# Shaping a nanobody against RsfS

A tryptophan on a strand of bacterial ribosomal silencing factor RsfS lies where two loops of the starting nanobody meet the target. Nearby are two helical tyrosines and several hydrophobic side chains. All structures here are computer models, and all effects on binding are predicted from them rather than measured.

Target sequence: MLKPVGIAKLVAKKAEDKKAQEIVILELKNLTFLTDYFVIVSGNSNVQVKAIANAIVEELKEKKVWLKHIEGYQEANWILLDCHEVIIHIFHKERREYYQIEELWGDAKKISY

Starting nanobody: EVQLLESGGGLVQPGGSLRLSCAASGRTSSILAMAWFRQAPGKERELVSEINWLGKAYYADSVKGRFTISRDNSKNTLYLQMNSLKPEDTAVYYCNAMILLGPSVEHYWGQGTLVTVSS

The predicted pose of the binder on its target:
Amino acid sequence: MLKPVGIAKLVAKKAEDKKAQEIVILELKNLTFLTDYFVIVSGNSNVQVKAIANAIVEELKEKKVWLKHIEGYQEANWILLDCHEVIIHIFHKERREYYQIEELWGDAKKISY
Amino acid sequence: EVQLLESGGGLVQPGGSLRLSCAASGRTSSILAMAWFRQAPGKERELVSEINWLGKAYYADSVKGRFTISRDNSKNTLYLQMNSLKPEDTAVYYCNAMILLGPSVEHYWGQGTLVTVSS
Repeated sequence: MLKPVGIAKLVAKKAEDKKAQEIVILELKNLTFLTDYFVIVSGNSNVQVKAIANAIVEELKEKKVWLKHIEGYQEANWILLDCHEVIIHIFHKERREYYQIEELWGDAKKISY
Repeated sequence: EVQLLESGGGLVQPGGSLRLSCAASGRTSSILAMAWFRQAPGKERELVSEINWLGKAYYADSVKGRFTISRDNSKNTLYLQMNSLKPEDTAVYYCNAMILLGPSVEHYWGQGTLVTVSS
């Protein structure tokens, strides 16, 4: 079983393989009990956002990581993949700039991958 | 656990103005964005305007230049200033709060306030 930090790093590397931009891992377990990690990545188009999401979902299935829930896939402006202890945010670049969710968690530790 | 209460709706003539308010209570510090939606009879609910937690605003093309969204963080209140109103603006207007709650994005809705633009 992959540890939550291992899942986060795996997802970040897969996103990088798909040319995602602004890849950030935030450690939240000391700031909230709702989840342990956010992985936040950007795509330049809705097509690329879907492609990044598809690649991540496939990798999670290959590693037998349970994907509990997906939000926003059809419009692909902000796709959220819920892996329980790791929450993956795949943004269109414009939507990421608009919401700036990582600034909401500005005190969170960033994890190298 | 956010409660939203709209007010300020009413009957107004074309070209008139109206200001909607939405008071938020409960766990308001986690709100990522607040928005106004509207639903005209027989139509689907549509986004009118949104303001994020940093104060950046979005407007639908149909209201751009006529409507101004704002938020008073000290009162946890969302506003929509509606100017140059048209009959096409007639709808029930809903306040919405978007909260990122760990594994999901949650939306909380008010009960709605009716705006009628008519001669």

Numbering runs sequentially along each chain, without an antibody scheme. Each candidate is compared with the working design, the best one so far.

## CDR1 and CDR2 along the helical face

What does A33Y do in CDR1, where the binder's alanine just grazes target Y99? It is predicted to diminish binding and is set aside. No reliable pose emerges, possibly because a tyrosine ring lacks room there.

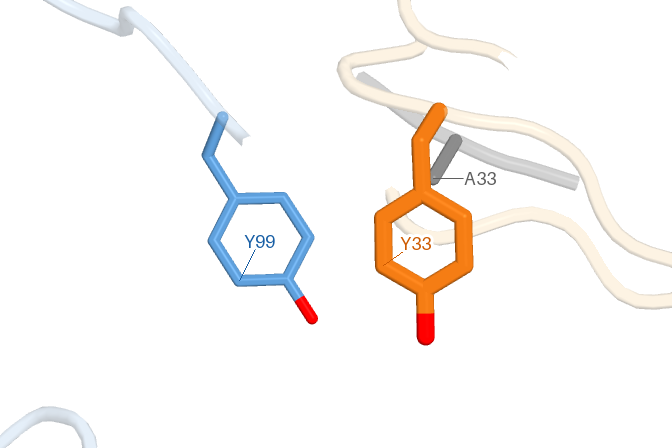
A33Y beside target Y99, with the old side chain gray, the new one orange and target residues blue. In every panel, a dashed line is a polar contact in that particular model; only those that persist from model to model count as bonds in the text.

What about W53H with G102I? In CDR2, W53 hydrogen-bonds to the target's Y99 backbone and rests against its E103 and L104, while G102 in CDR3 skims target L34, F38 and I87. The modelled interaction gets stronger, and both mutations stay. Histidine keeps those contacts and adds a bond to the target's Q100 backbone, while isoleucine settles against target L34, T35, F38 and I87. Either could explain the gain.

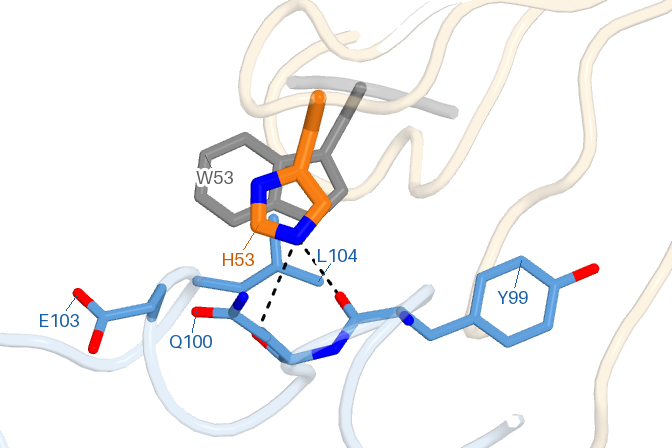
W53H with target Y99, Q100, E103 and L104.

How does H53L fare, replacing the histidine bonded to the backbone of target Y99 and Q100? It is predicted to be strongly deleterious, so histidine remains. The model finds no dependable pose. Tryptophan and histidine both offer a ring that can donate a hydrogen bond, which this spot probably needs.

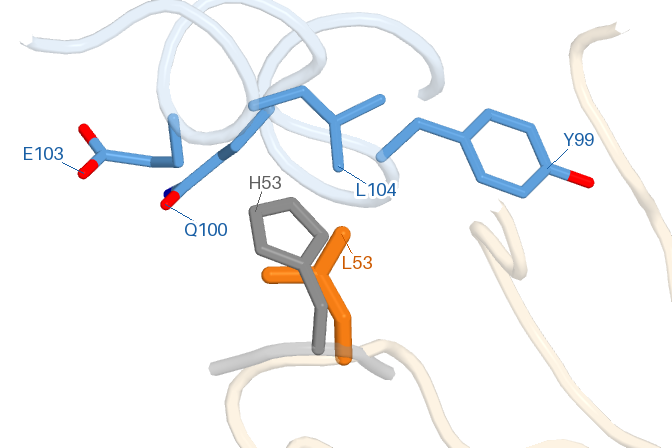
H53L with target Y99, Q100, E103 and L104.

What follows from S30G, at a CDR1 serine that only brushes target L104? It is predicted to boost binding and joins the working design. Glycine is just as peripheral, and binder L100 loses contact with target W78, so the contacts do not explain the gain.

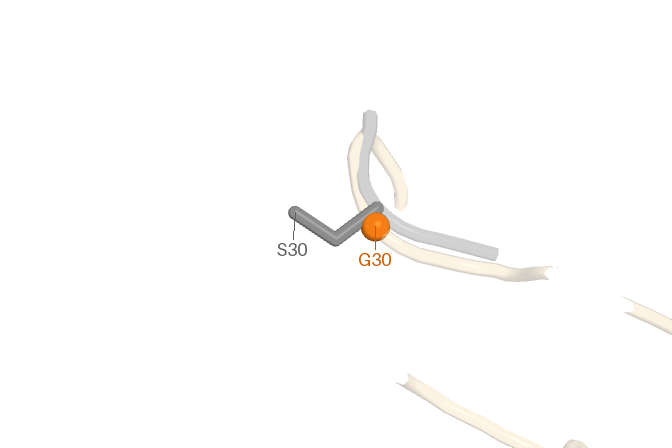
S30G, with no target residue close enough to draw.

## CDR3 and the tyrosine pair

What does P103S do to CDR3, whose proline leans on target D82? The mutation is predicted to be beneficial and is kept. Serine holds that contact, binder L100 regains target W78, and binder L100 and I102 both leave target F38. Removing proline's constraint may let the loop settle differently.

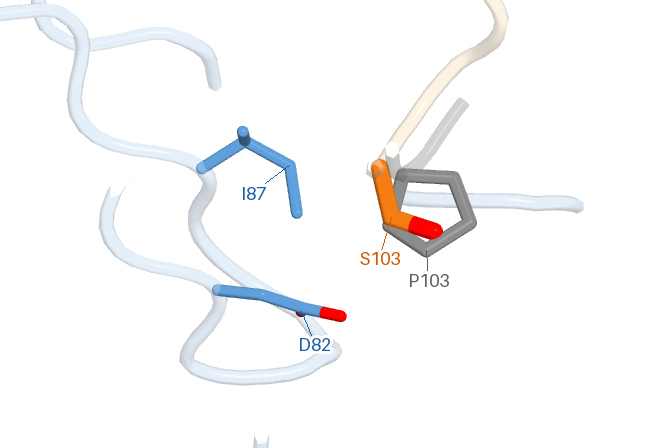
P103S near target D82 and I87.

And E50W, at the CDR2 glutamate that touches and hydrogen-bonds to target Y98? The modelled interaction gets much weaker, and glutamate stays. No convincing pose forms, perhaps because a bulky ring replaces a hydrogen-bond acceptor.

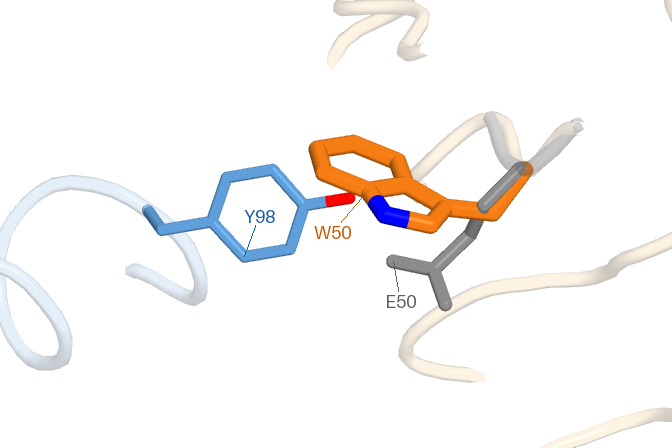
E50W laid onto the earlier pose, beside target Y98.

What happens when N52T accompanies L100R? Binder N52 touches target Y98 and bonds to its backbone, while binder L100 lies against target W78 and I101. The pair is predicted to diminish binding and is dropped. Threonine keeps the contact without the bond, and arginine trades target I101 for H89. Binder E50 gains a bond to target Y99, but this candidate alone cannot separate the two mutations' effects.

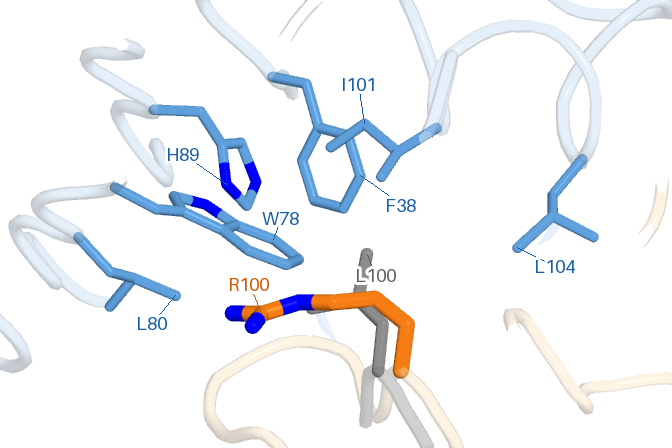
L100R among target F38, W78, L80, H89, I101 and L104.

How does M98R affect CDR3, where methionine nestles against target W78 and Y99? The prediction is deleterious, so methionine is retained. Arginine hydrogen-bonds to target Y99 but loses W78, and binder K56 leaves target Y98. An uncharged side chain that reaches both rings probably fits better.

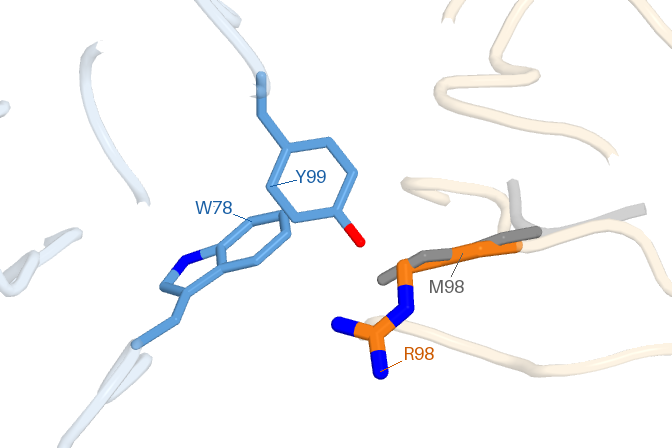
M98R with target W78 and Y99.

What of S104K, at a CDR3 serine in faint contact with target E71 and L80? It is predicted to be neutral and is not adopted. Lysine hardly engages them either, suggesting a position at the rim of the interface.

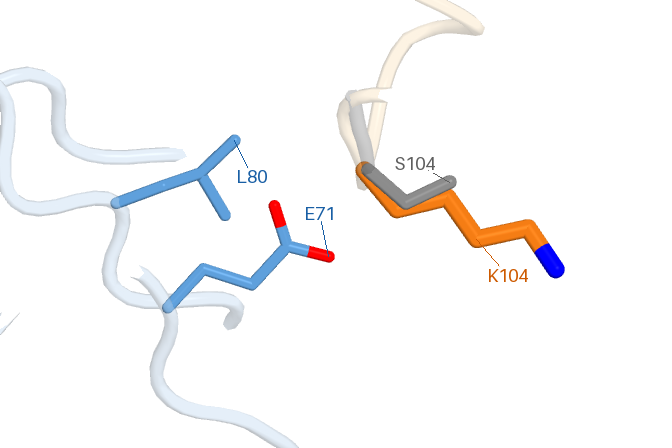
S104K near target E71 and L80.

What does L100W do in place of the leucine touching target W78 and I101? The modelled interaction weakens, leaving the working design unchanged. Tryptophan additionally reaches target F38, H89, L104 and W105, yet binder L32 loses target L104. The large ring may make its contacts at the cost of crowding its neighbours.

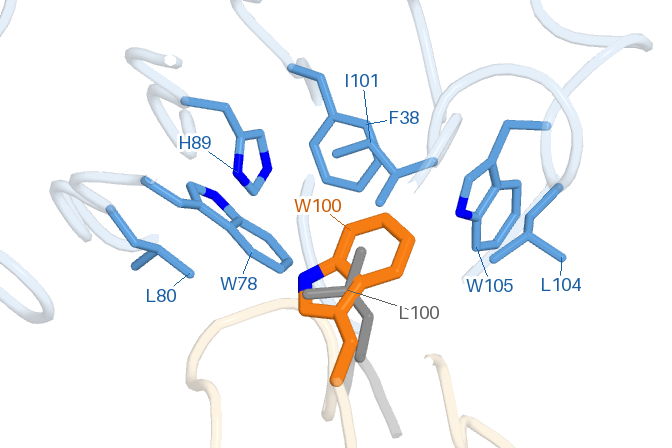
L100W among target F38, W78, L80, H89, I101, L104 and W105.

## Around target Y98

How does N52T fare alone, replacing the asparagine bonded to the target's Y98 backbone? It is predicted to boost binding and is carried forward. Threonine touches that tyrosine without the bond, but binder K56 now bonds to the target's E97 backbone, binder L54 meets target E103, and binder L100 meets target L104. These gains may outweigh the loss, and L100R now looks like the liability in the earlier pair.

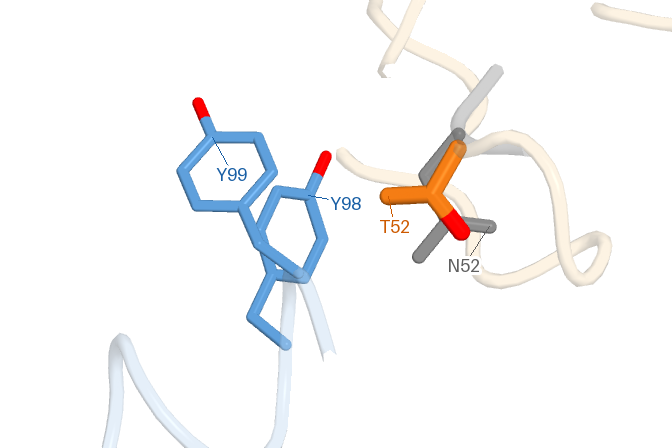
N52T beside target Y98 and Y99.

What comes of Y58F with S104N, where binder Y58 grazes target Y98 and binder S104 grazes target E71 and L80? The modelled interaction is about the same, and neither is kept. Contacts stay faint, including a new one from asparagine to target H69, so both positions probably contribute little.

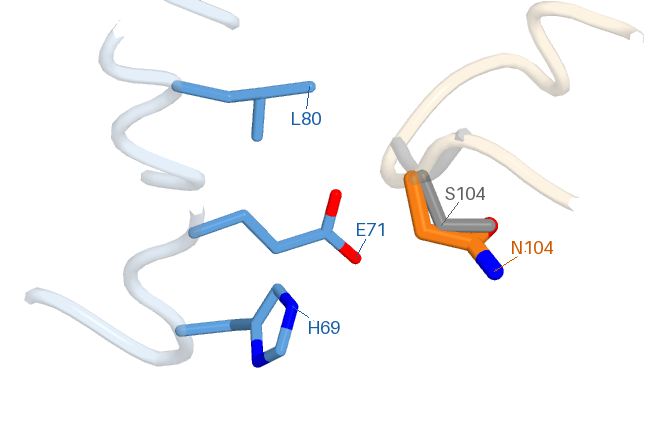
S104N near target H69, E71 and L80.

And T52W with S104K, where the threonine rests on target Y98 and the serine skims target E71 and L80? Together they are predicted to diminish binding sharply and are discarded. No trustworthy pose results. Since S104K was neutral earlier, tryptophan's bulk is the likelier cause.

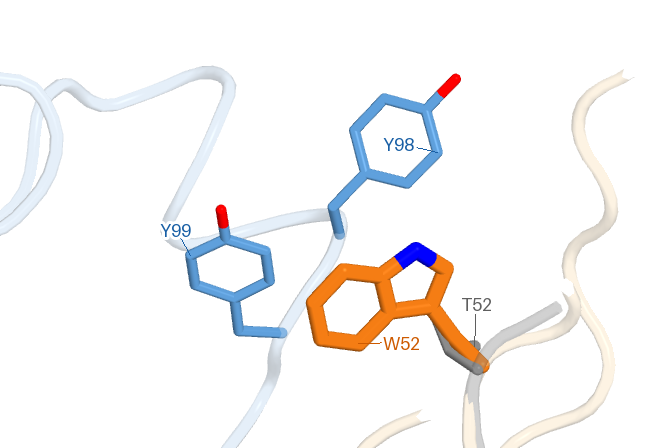
T52W beside target Y98 and Y99.

What does E50F do, now that the glutamate bonds to both target Y98 and Y99? It is predicted to be highly deleterious and is rejected. The nanobody cannot be placed reliably, plausibly because phenylalanine offers neither hydrogen bond.

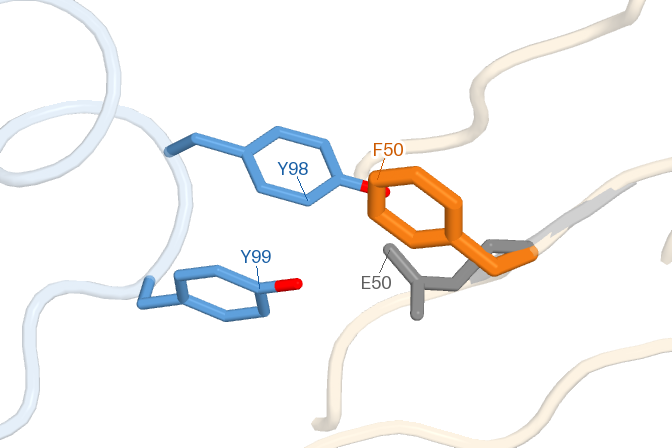
E50F laid onto the earlier pose, with target Y98 and Y99.

How does E50I compare, replacing the same partner of those tyrosines? The modelled interaction becomes far weaker, again without a credible pose, so glutamate stays. Aromatic and aliphatic replacements both fare badly, which points to lost polar bonding more than size.

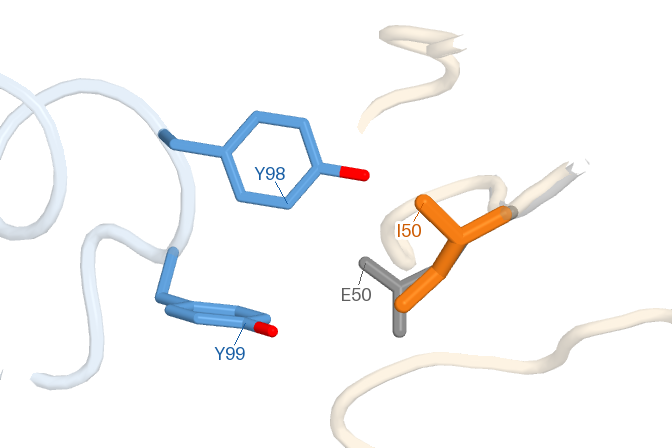
E50I laid onto the earlier pose, with target Y98 and Y99.

What about Y58V with M98Y, where binder Y58 brushes target Y98 and binder M98 sits against target W78 and Y99? The combination is predicted to be neutral and is not taken up. Valine remains marginal, and the new tyrosine touches both of methionine's partners, which may be what this position requires.

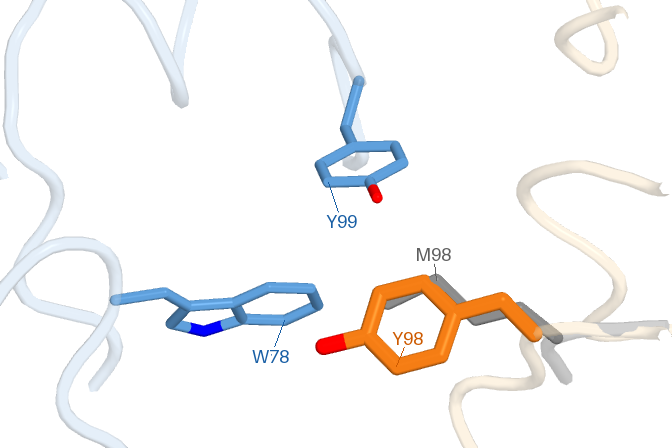
M98Y with target W78 and Y99.

## The patch between target W78 and W105

What follows from L32I with L101R? In CDR1, L32 contacts target W78, Y99, I101 and L104, while binder L101 has no lasting target contact. The pair is predicted to be beneficial, and both enter the working design. Isoleucine keeps all but target Y99, arginine finds no steady partner, and binder L100 loses target W78 and L104. The contacts neither explain the gain nor single out one mutation.

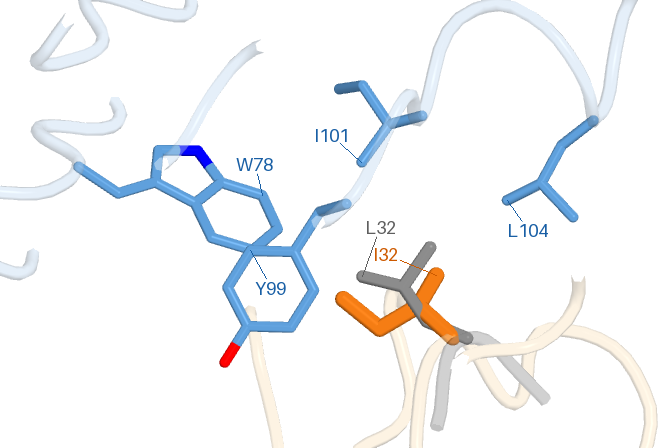
L32I among target W78, Y99, I101 and L104.

What does L100D do, with the leucine now against target H89, I101 and W105? The modelled interaction gets stronger, and the mutation is kept. Aspartate exchanges that packing for a hydrogen bond to target W105, which binder I102 now also touches, although binder I32 loses target L104 and binder S103 loses target D82. A short acceptor for the tryptophan's ring NH seems to suit this spot better than leucine, arginine or tryptophan.

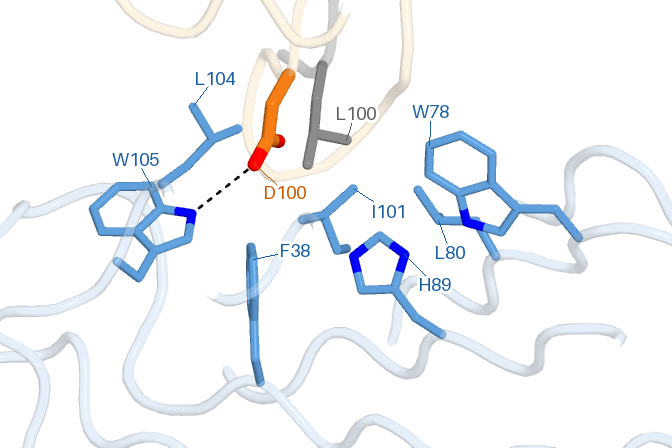
L100D among target F38, W78, L80, H89, I101, L104 and W105.

## The whole interface

The best design carries S30G, L32I, N52T, W53H, L100D, L101R, G102I and P103S. It is predicted to bind far better than the starting nanobody, with a confidently modelled interface.

Final sequence: EVQLLESGGGLVQPGGSLRLSCAASGRTSGIIAMAWFRQAPGKERELVSEITHLGKAYYADSVKGRFTISRDNSKNTLYLQMNSLKPEDTAVYYCNAMIDRISSVEHYWGQGTLVTVSS

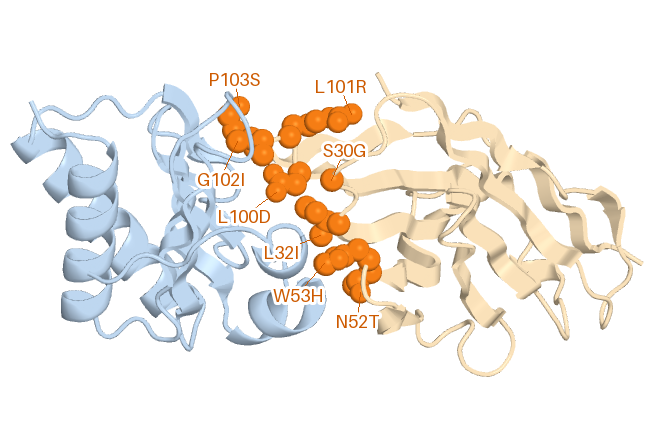
The final complex, with the target pale blue, the binder pale orange and the changed side chains as orange spheres.

What does RsfS want from a binder? In CDR2, the predictions favor glutamate at 50 to bond with target Y98 and Y99, compact threonine at 52, and histidine at 53 to reach the target backbone. They favor hydrophobic side chains at binder 32 and 98 against target W78 and Y99. In CDR3, aspartate at 100 bonds to target W105, isoleucine at 102 covers target L34, T35 and F38, and the unaltered binder V105 touches target W78 while its backbone bonds to target E71. Serine is preferred to proline at binder 103, and glycine to serine at 30.

The predictions argue against large rings at binder 33, 52 and 100, arginine at 98 and probably 100, and hydrophobic replacements that remove the hydrogen bonds at 50 or 53.